# Designing an antibody Fv against a DUF6471 protein

The starting design is an antibody Fv that sits across the helices and a connecting loop of its target, a DUF6471 domain-containing protein from Pseudomonadota. All structures and outcomes here come from computation, not measurement.

Target: MALDLEEWQKGASKMLKAELLDNDCSYKELSRKLERIGVKYDYRALANRINRGTFSAAFLLQCLVALGVRRLDVPEALIYHFKEQQ

Starting design: VH: QVHLVQSGAEVKEPGSSVTVSCKASGGTFSDYGFSWVRQAPGQGLEWMGGIRSIRGRTTSAQRFQGRVTFTADESTTTVYMDLSSLRSDDTAVYYCARAGIIVDGLDFLFSLGILGSWGQGTLVTVSS VL: EIVMTQSPATLSLSSGERATLSCRASRSIEDDLAWYQQKPGQAPRLLIYDASSRATGFSARFAGSGSGTEFTLTISSLQSEDSAIYYCQQYLEKSLLTFGQGTKVEIK

Co-folded model of the target and the binder:
């Protein structure tokens, strides 16, 4: 069965959080890194936005550039969900 | 409500090794980092290292490099500290601690170095 | 290595008095500072994070302040249950977390 929008948003949230963890980067540190590239975000607002998983692709790009991330993996749980249903 | 339950006290001979386990319950195991901190009798807290990322990356304080290994078993939600070549000055209480805190509207990524939940401690005594 | 230095080593006060504990970092740690309370025979317990944010379960009598290299923990009206050792800890350098040596707070 198809995932609803909230489940997709949770996957997006988990994907970005995994990149933060892999880079030892907290929301405070991400806020500091974003500011260095001219993107002003309060870190509590960042936490809420990332947790909701409703962020734009542009926001995702800002975060990846700030982290220095060049490649992004799709969450394995999402991939397996559709394989098992097939 | 994170609970960290550690293995029991141990008495060890010099030159031997010890493994201390720390079972985590409550919350997401794979999203958290775990640190190990020891405290010799009457002394302060000394960070030893831990597991810092989902991919199992570990870090150890320089003074323990070569003697300490940190591992995790996701299936049992347990982290382990192995300390080898024990000497009498390794006598201490060993704590595991999980990074992060739960604050209204915030999760473990609020700050990764904050040790929000602690195990009860494991006394390791290295006899002479 | 970021060295954390606490003062005084021991603070002996009467119930109801104001306790002031100091923590100094060897270089700026911005506001990446935590305070822990440890009672005898117990594990440390997170008290303050991000220099000034109070952890759940601690009364407003506990207040943290400071940034950069100078930090203060204040207990505004000392209670008997506040008798403990208090440690500061920096987490700016997450690959090498460091603690201060502790300040023991005693109730006369």

Numbering is sequential along each chain. In CDR-H2, heavy-chain Arg52, Arg55 and Arg57 meet the target's acidic Asp22/Asp24 patch, while CDR-H3 lies against target Lys17, Leu20, Leu21, Asp24, Tyr27, Tyr43 and Arg44. Light-chain Glu30, Asp31, Asp32 and Asp50 face the target's basic Lys28/Arg32 patch.

## Step 1

Q: Heavy-chain Ile54 has no lasting target contact, and Phe110 rests on target Tyr43 and Arg44. What do I54Y and F110Y do?

A: The design ranks higher and becomes the parent, the basis for further changes. Tyr54 meets target Ala18, while Tyr110 only brushes target Ser26. Heavy-chain Ser30 and Asp31 gain polar contacts with target Lys14 and Lys17, though heavy-chain Asp107 and Leu109 no longer pack against target Tyr27. The added contacts may outweigh the losses, but neither tyrosine can be credited alone.

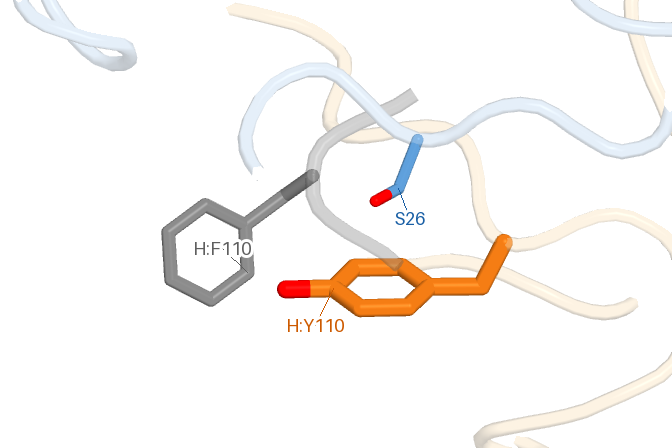
Heavy-chain F110Y near target Ser26, with the old binder overlaid on the new pose, the old side chain gray, the new orange and target residues blue. Here and below, any dashes link polar atoms that lie close in one sampled model; the text counts only contacts that most of the models share.

## Step 2

Q: Heavy-chain Leu106 touches target Asn48 and Asn51. Its neighbor Asp107 pairs with target Lys17 and makes a backbone hydrogen bond to Asn51. How do L106V and D107S fare?

A: The design ranks about the same, so the parent stays. Val106 keeps both asparagine contacts and adds target Ala47. Ser107 trades the salt bridge for another hydrogen bond to target Asn51, perhaps an even exchange.

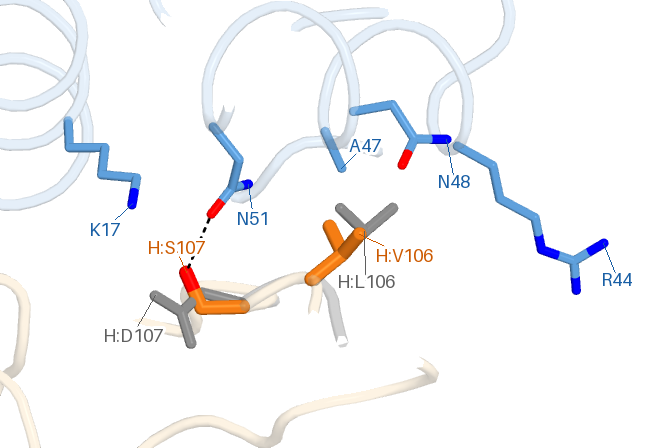
Heavy-chain L106V and D107S with target Lys17, Ala47, Asn48 and Asn51.

## Step 3

Q: Heavy-chain Tyr54 contacts target Ala18, Asp104 grazes target Arg44, and Leu106 lies against target Asn48 and Asn51. What follows from Y54V, D104W and L106D?

A: The design ranks far lower and is dropped. It cannot be placed reliably on the target. One possible cost is putting a charge where leucine provides nonpolar packing.

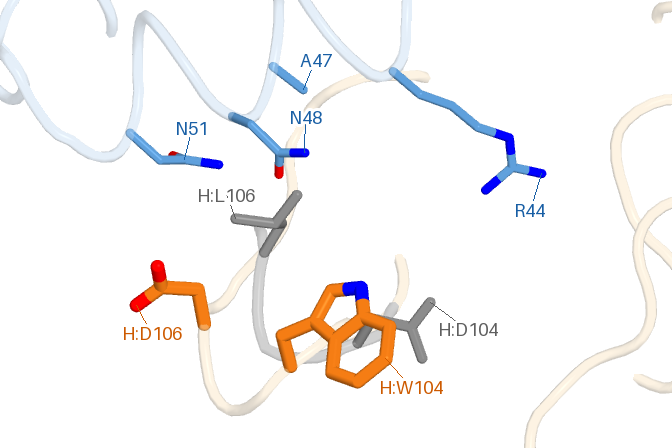
Heavy-chain L106D and D104W with target Arg44, Ala47, Asn48 and Asn51.

## Step 4

Q: Heavy-chain Arg57 bonds to the backbone of target Asp22 and pairs with target Asp24, while heavy-chain Leu106 covers target Asn48 and Asn51. What about R57T and L106G?

A: They are predicted to weaken binding, and the parent stands. The pose is uncertain, but threonine lacks arginine's charge and reach, and glycine has no side chain to pack, so either could contribute.

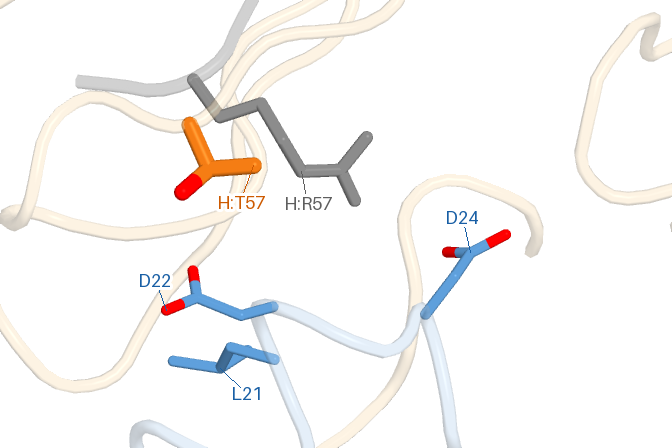
Heavy-chain R57T with target Leu21, Asp22 and Asp24.

## Step 5

Q: Heavy-chain Arg52 touches target Leu21 and forms a salt bridge with target Asp24, and heavy-chain Tyr54 sits on target Ala18. How do R52F and Y54W compare?

A: The pair ranks worse and is set aside, with no dependable pose. Phenylalanine cannot keep the salt bridge, a plausible cost, though tryptophan's bulk may also matter.

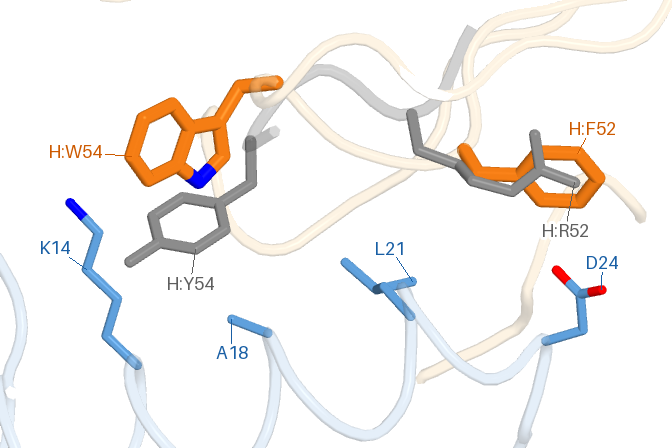
Heavy-chain R52F and Y54W with target Ala18, Leu21 and Asp24.

## Step 6

Q: Heavy-chain Asp31 pairs with target Lys17, and heavy-chain Ser111 hydrogen-bonds to target Asp24. Light-chain Lys94 touches that aspartate and pairs with target Glu29. What happens with heavy-chain D31Q and S111N plus light-chain K94N?

A: The result ranks lower, leaving the parent in place. Its contacts are unresolved, but neutralizing these residues probably costs their salt bridges.

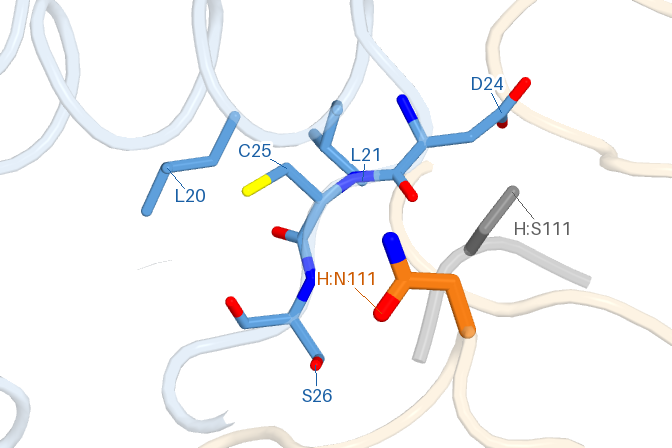
Heavy-chain S111N with target Leu21, Asp24, Cys25 and Ser26.

## Step 7

Q: Heavy-chain Arg55 forms salt bridges with target Glu19, Asp22 and Asp73, and heavy-chain Leu109 leans on target Lys17. What is the effect of R55H and L109P?

A: Together they are predicted to strengthen binding greatly, giving a new parent. His55 lies against target Asp22 and hydrogen-bonds to it, and Pro109 meets target Tyr27. Light-chain Asp31 gains a salt bridge to target Arg32, while heavy-chain Arg57 and Asp107 lose theirs. Proline may steady CDR-H3, and compact histidine may fit better than arginine, but their effects cannot be separated.

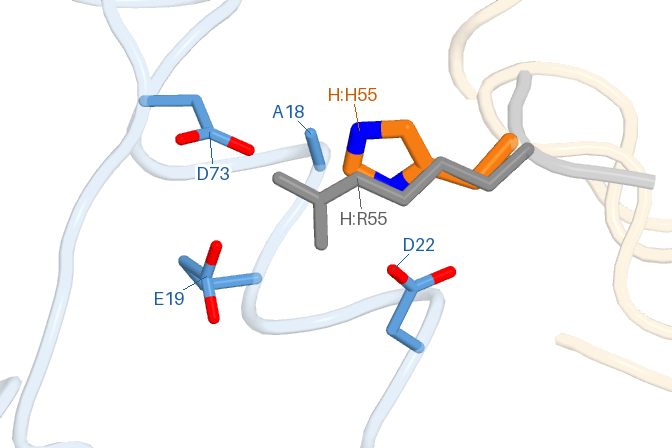
Heavy-chain R55H with target Glu19, Asp22 and Asp73.

## Step 8

Q: Heavy-chain Tyr54 now touches target Lys14 and Ala18, while heavy-chain Ser53 and Val103 skim target Leu21 and Arg44, respectively. What do S53P, Y54R and V103I bring?

A: The design ranks worse and is not kept. Pro53 has no stable contact, Ile103 still skims target Arg44, and Arg54 touches target Ala18 and Leu21 and pairs with target Asp22. The bonds from heavy-chain Ser30 and Asp31 to target Lys14 disappear, which may outweigh that gain.

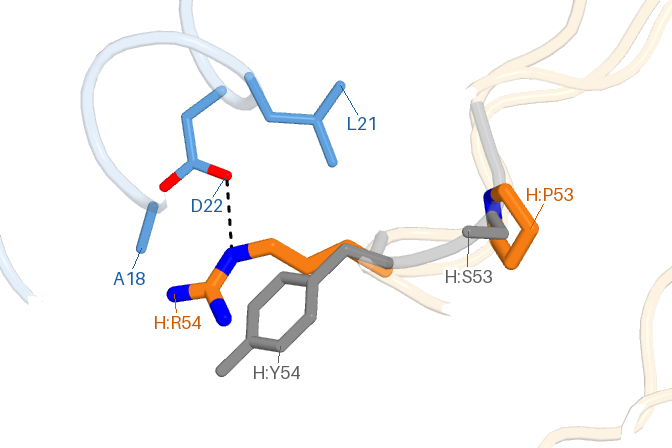
Heavy-chain Y54R and S53P with target Ala18, Leu21 and Asp22, the old binder overlaid on the new pose.

## Step 9

Q: Light-chain Leu96 has no consistent target contact, whereas heavy-chain Tyr54 rests on target Lys14 and Ala18. How does light-chain L96P fare with heavy-chain Y54R?

A: This pair ranks lower, so the parent remains. Pro96 likewise holds no contact, and Arg54 keeps only target Ala18. The bonds to target Lys14 vanish again, suggesting that tyrosine supports this edge of the interface better.

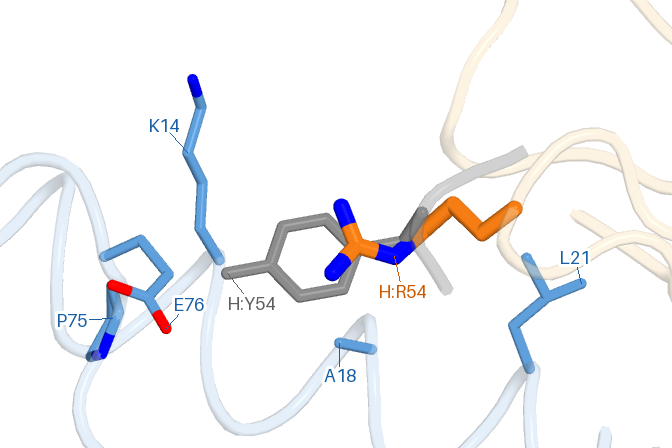
Heavy-chain Y54R with target Lys14, Ala18 and Leu21.

## Step 10

Q: Heavy-chain Ser53 brushes target Leu21, and heavy-chain Tyr54 contacts target Lys14 and Ala18. What if S53P and Y54R are the only changes?

A: They rank far worse than the parent and are discarded. Pro53 finds no steady partner, and Arg54 pairs with target Asp22, but the bonds to target Lys14 go, as does heavy-chain Asp31's packing against target Lys17. Step 8 differs only by V103I and suffers less, so Ile103 appears helpful in this setting.

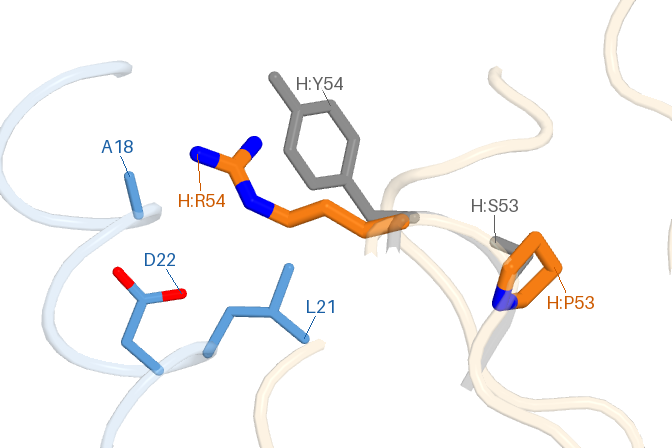
Heavy-chain Y54R and S53P near target Ala18, Leu21 and Asp22, with the old binder superimposed on the new pose.

## Step 11

Q: From the same parent contacts, what happens when heavy-chain S53P and Y54R are joined by light-chain L96P, at a position with no regular target partner?

A: The combination is predicted to weaken binding sharply, and the parent is retained. The pose shifts, Arg54 meets target Leu21 and Asp22, and neither proline holds a contact. With the target Lys14 bonds lost again, Y54R is the common suspect.

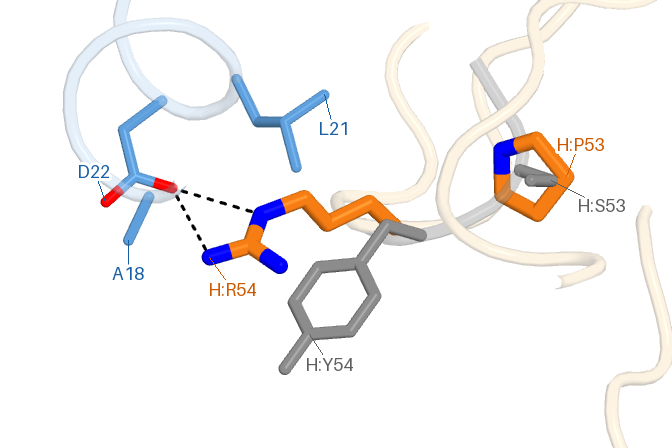
Heavy-chain Y54R and S53P beside target Ala18, Leu21 and Asp22, the old binder laid over the new pose.

## Step 12

Q: Heavy-chain Phe108 nestles among target Tyr27, Tyr43, Arg44 and Ala47, and heavy-chain Tyr110 rests on target Ser26. Light-chain Lys94 meets target Asp24 and Glu29. What do heavy-chain F108V and Y110G do alongside light-chain K94R?

A: The design ranks far lower and is dropped. Val108 only grazes target Tyr27, Gly110 scarcely reaches target Ser26, and Arg94 stays on target Asp24 but loses the Glu29 salt bridge. Lost aromatic packing is a likely contributor.

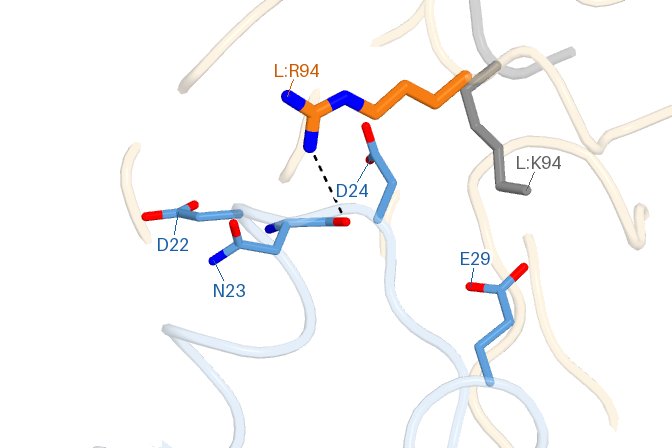
Light-chain K94R with target Asp24 and Glu29.

## Step 13

Q: Heavy-chain Asp107 makes a backbone hydrogen bond to target Asn51, and heavy-chain Phe108 occupies the site just described. How do D107G and F108L rank?

A: They rank far worse, and the parent stays. Gly107 merely brushes target Tyr27, which is also Leu108's only remaining partner. Leucine apparently cannot fill the ring's space, although glycine may also loosen the loop.

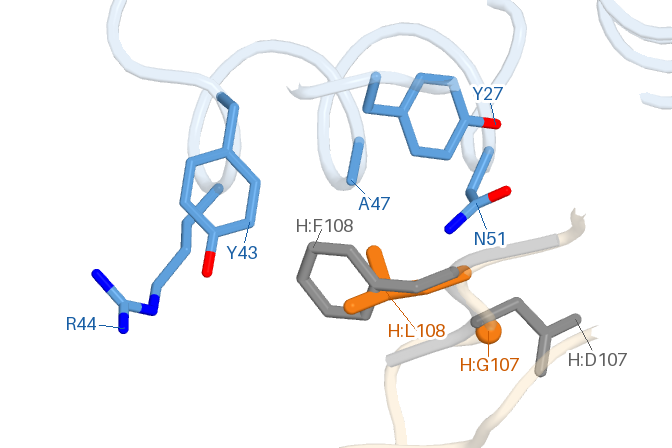
Heavy-chain F108L and D107G with target Tyr27, Tyr43, Arg44, Ala47 and Asn51.

## Step 14

Q: Heavy-chain Ser53 and Val103 lightly touch target Leu21 and Arg44, respectively, and light-chain Leu96 has no steady partner. What comes of heavy-chain S53P and V103I with light-chain L96P?

A: The design ranks better and becomes the parent. Neither proline holds a contact, and Ile103 just grazes target Tyr43 and Arg44, so their own contacts do not explain the gain. The pose shifts: heavy-chain Asp31 and Tyr54 settle on target Leu21, and heavy-chain His55 hydrogen-bonds to target Asp24, perhaps through altered loop shapes. The bonds to target Lys14 are lost here too, so their loss alone cannot explain steps 8 to 11. Replacing Tyr54 with arginine is the likelier cause there.

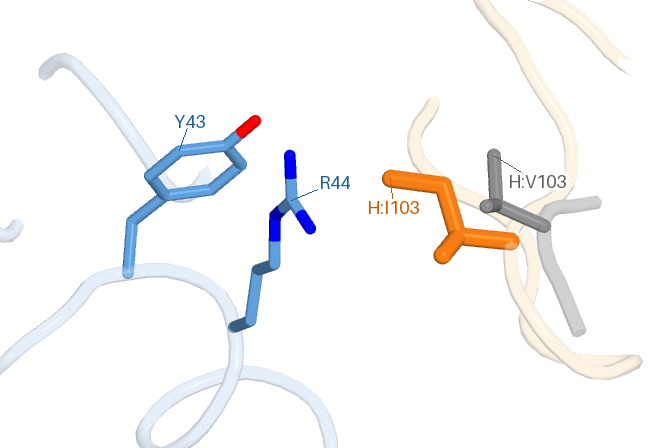
Heavy-chain V103I with target Tyr43 and Arg44.

## Step 15

Q: Heavy-chain Arg52 bonds to target Asp24 and the backbone of target Leu21. Light-chain Asp31 pairs with target Lys28 and Arg32. What follows from heavy-chain R52H and light-chain D31R?

A: They are predicted to weaken binding substantially and are not adopted. No trustworthy pose emerges. Arg31 probably repels the basic patch, and His52 may fall short of target Asp24.

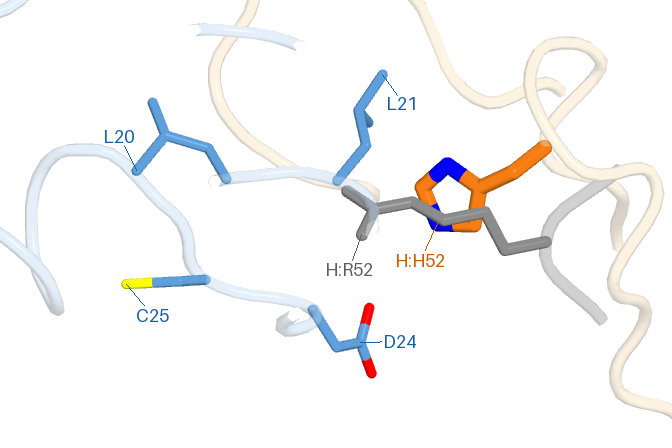
Heavy-chain R52H with target Leu21 and Asp24.

## What the predictions favor

The best design comes from step 14 and ranks far higher than the start, with a confidently predicted interface. It carries heavy-chain S53P, I54Y, R55H, V103I, L109P and F110Y, plus light-chain L96P.

Final design: VH: QVHLVQSGAEVKEPGSSVTVSCKASGGTFSDYGFSWVRQAPGQGLEWMGGIRPYHGRTTSAQRFQGRVTFTADESTTTVYMDLSSLRSDDTAVYYCARAGIIIDGLDFPYSLGILGSWGQGTLVTVSS VL: EIVMTQSPATLSLSSGERATLSCRASRSIEDDLAWYQQKPGQAPRLLIYDASSRATGFSARFAGSGSGTEFTLTISSLQSEDSAIYYCQQYLEKSPLTFGQGTKVEIK

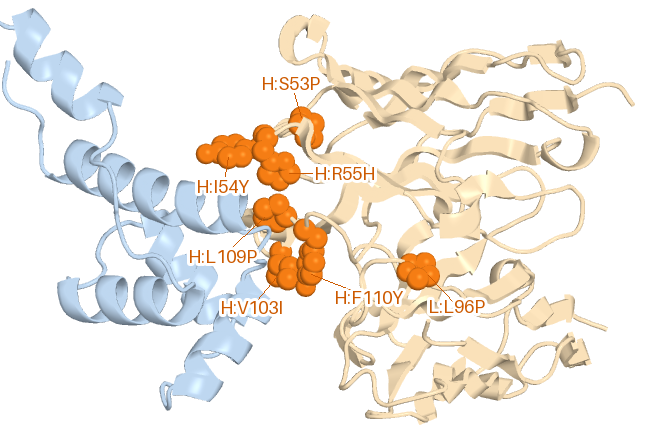
The whole final complex, with the target pale blue, the binder pale orange and side chains that differ from the start as orange spheres.

Because changes come in groups, preferences at single positions are inferences. The predictions favor matched charges. Heavy-chain Arg52 and Arg57, with hydrogen-bonding His55, face the target's Asp22/Asp24 patch. Light-chain Glu30, Asp31, Asp32 and Asp50 face target Lys28 and Arg32, and light-chain Lys94 pairs with target Glu29.

For packing, they favor aromatic rings at heavy-chain 108, among target Tyr27, Tyr43, Arg44 and Ala47, and at heavy-chain 54, against target Leu21. Heavy-chain 106 suits a nonpolar side chain such as leucine or valine. Prolines at heavy-chain 53 and 109 and light-chain 96 accompany gains, possibly by shaping loops.

The predictions disfavor shrinking heavy-chain Phe108, placing arginine at heavy-chain 54 even when it gains a salt bridge, and putting glycine or aspartate at heavy-chain 106. They also argue against removing heavy-chain Arg52 or Arg57, or setting a positive charge opposite target Lys28 and Arg32.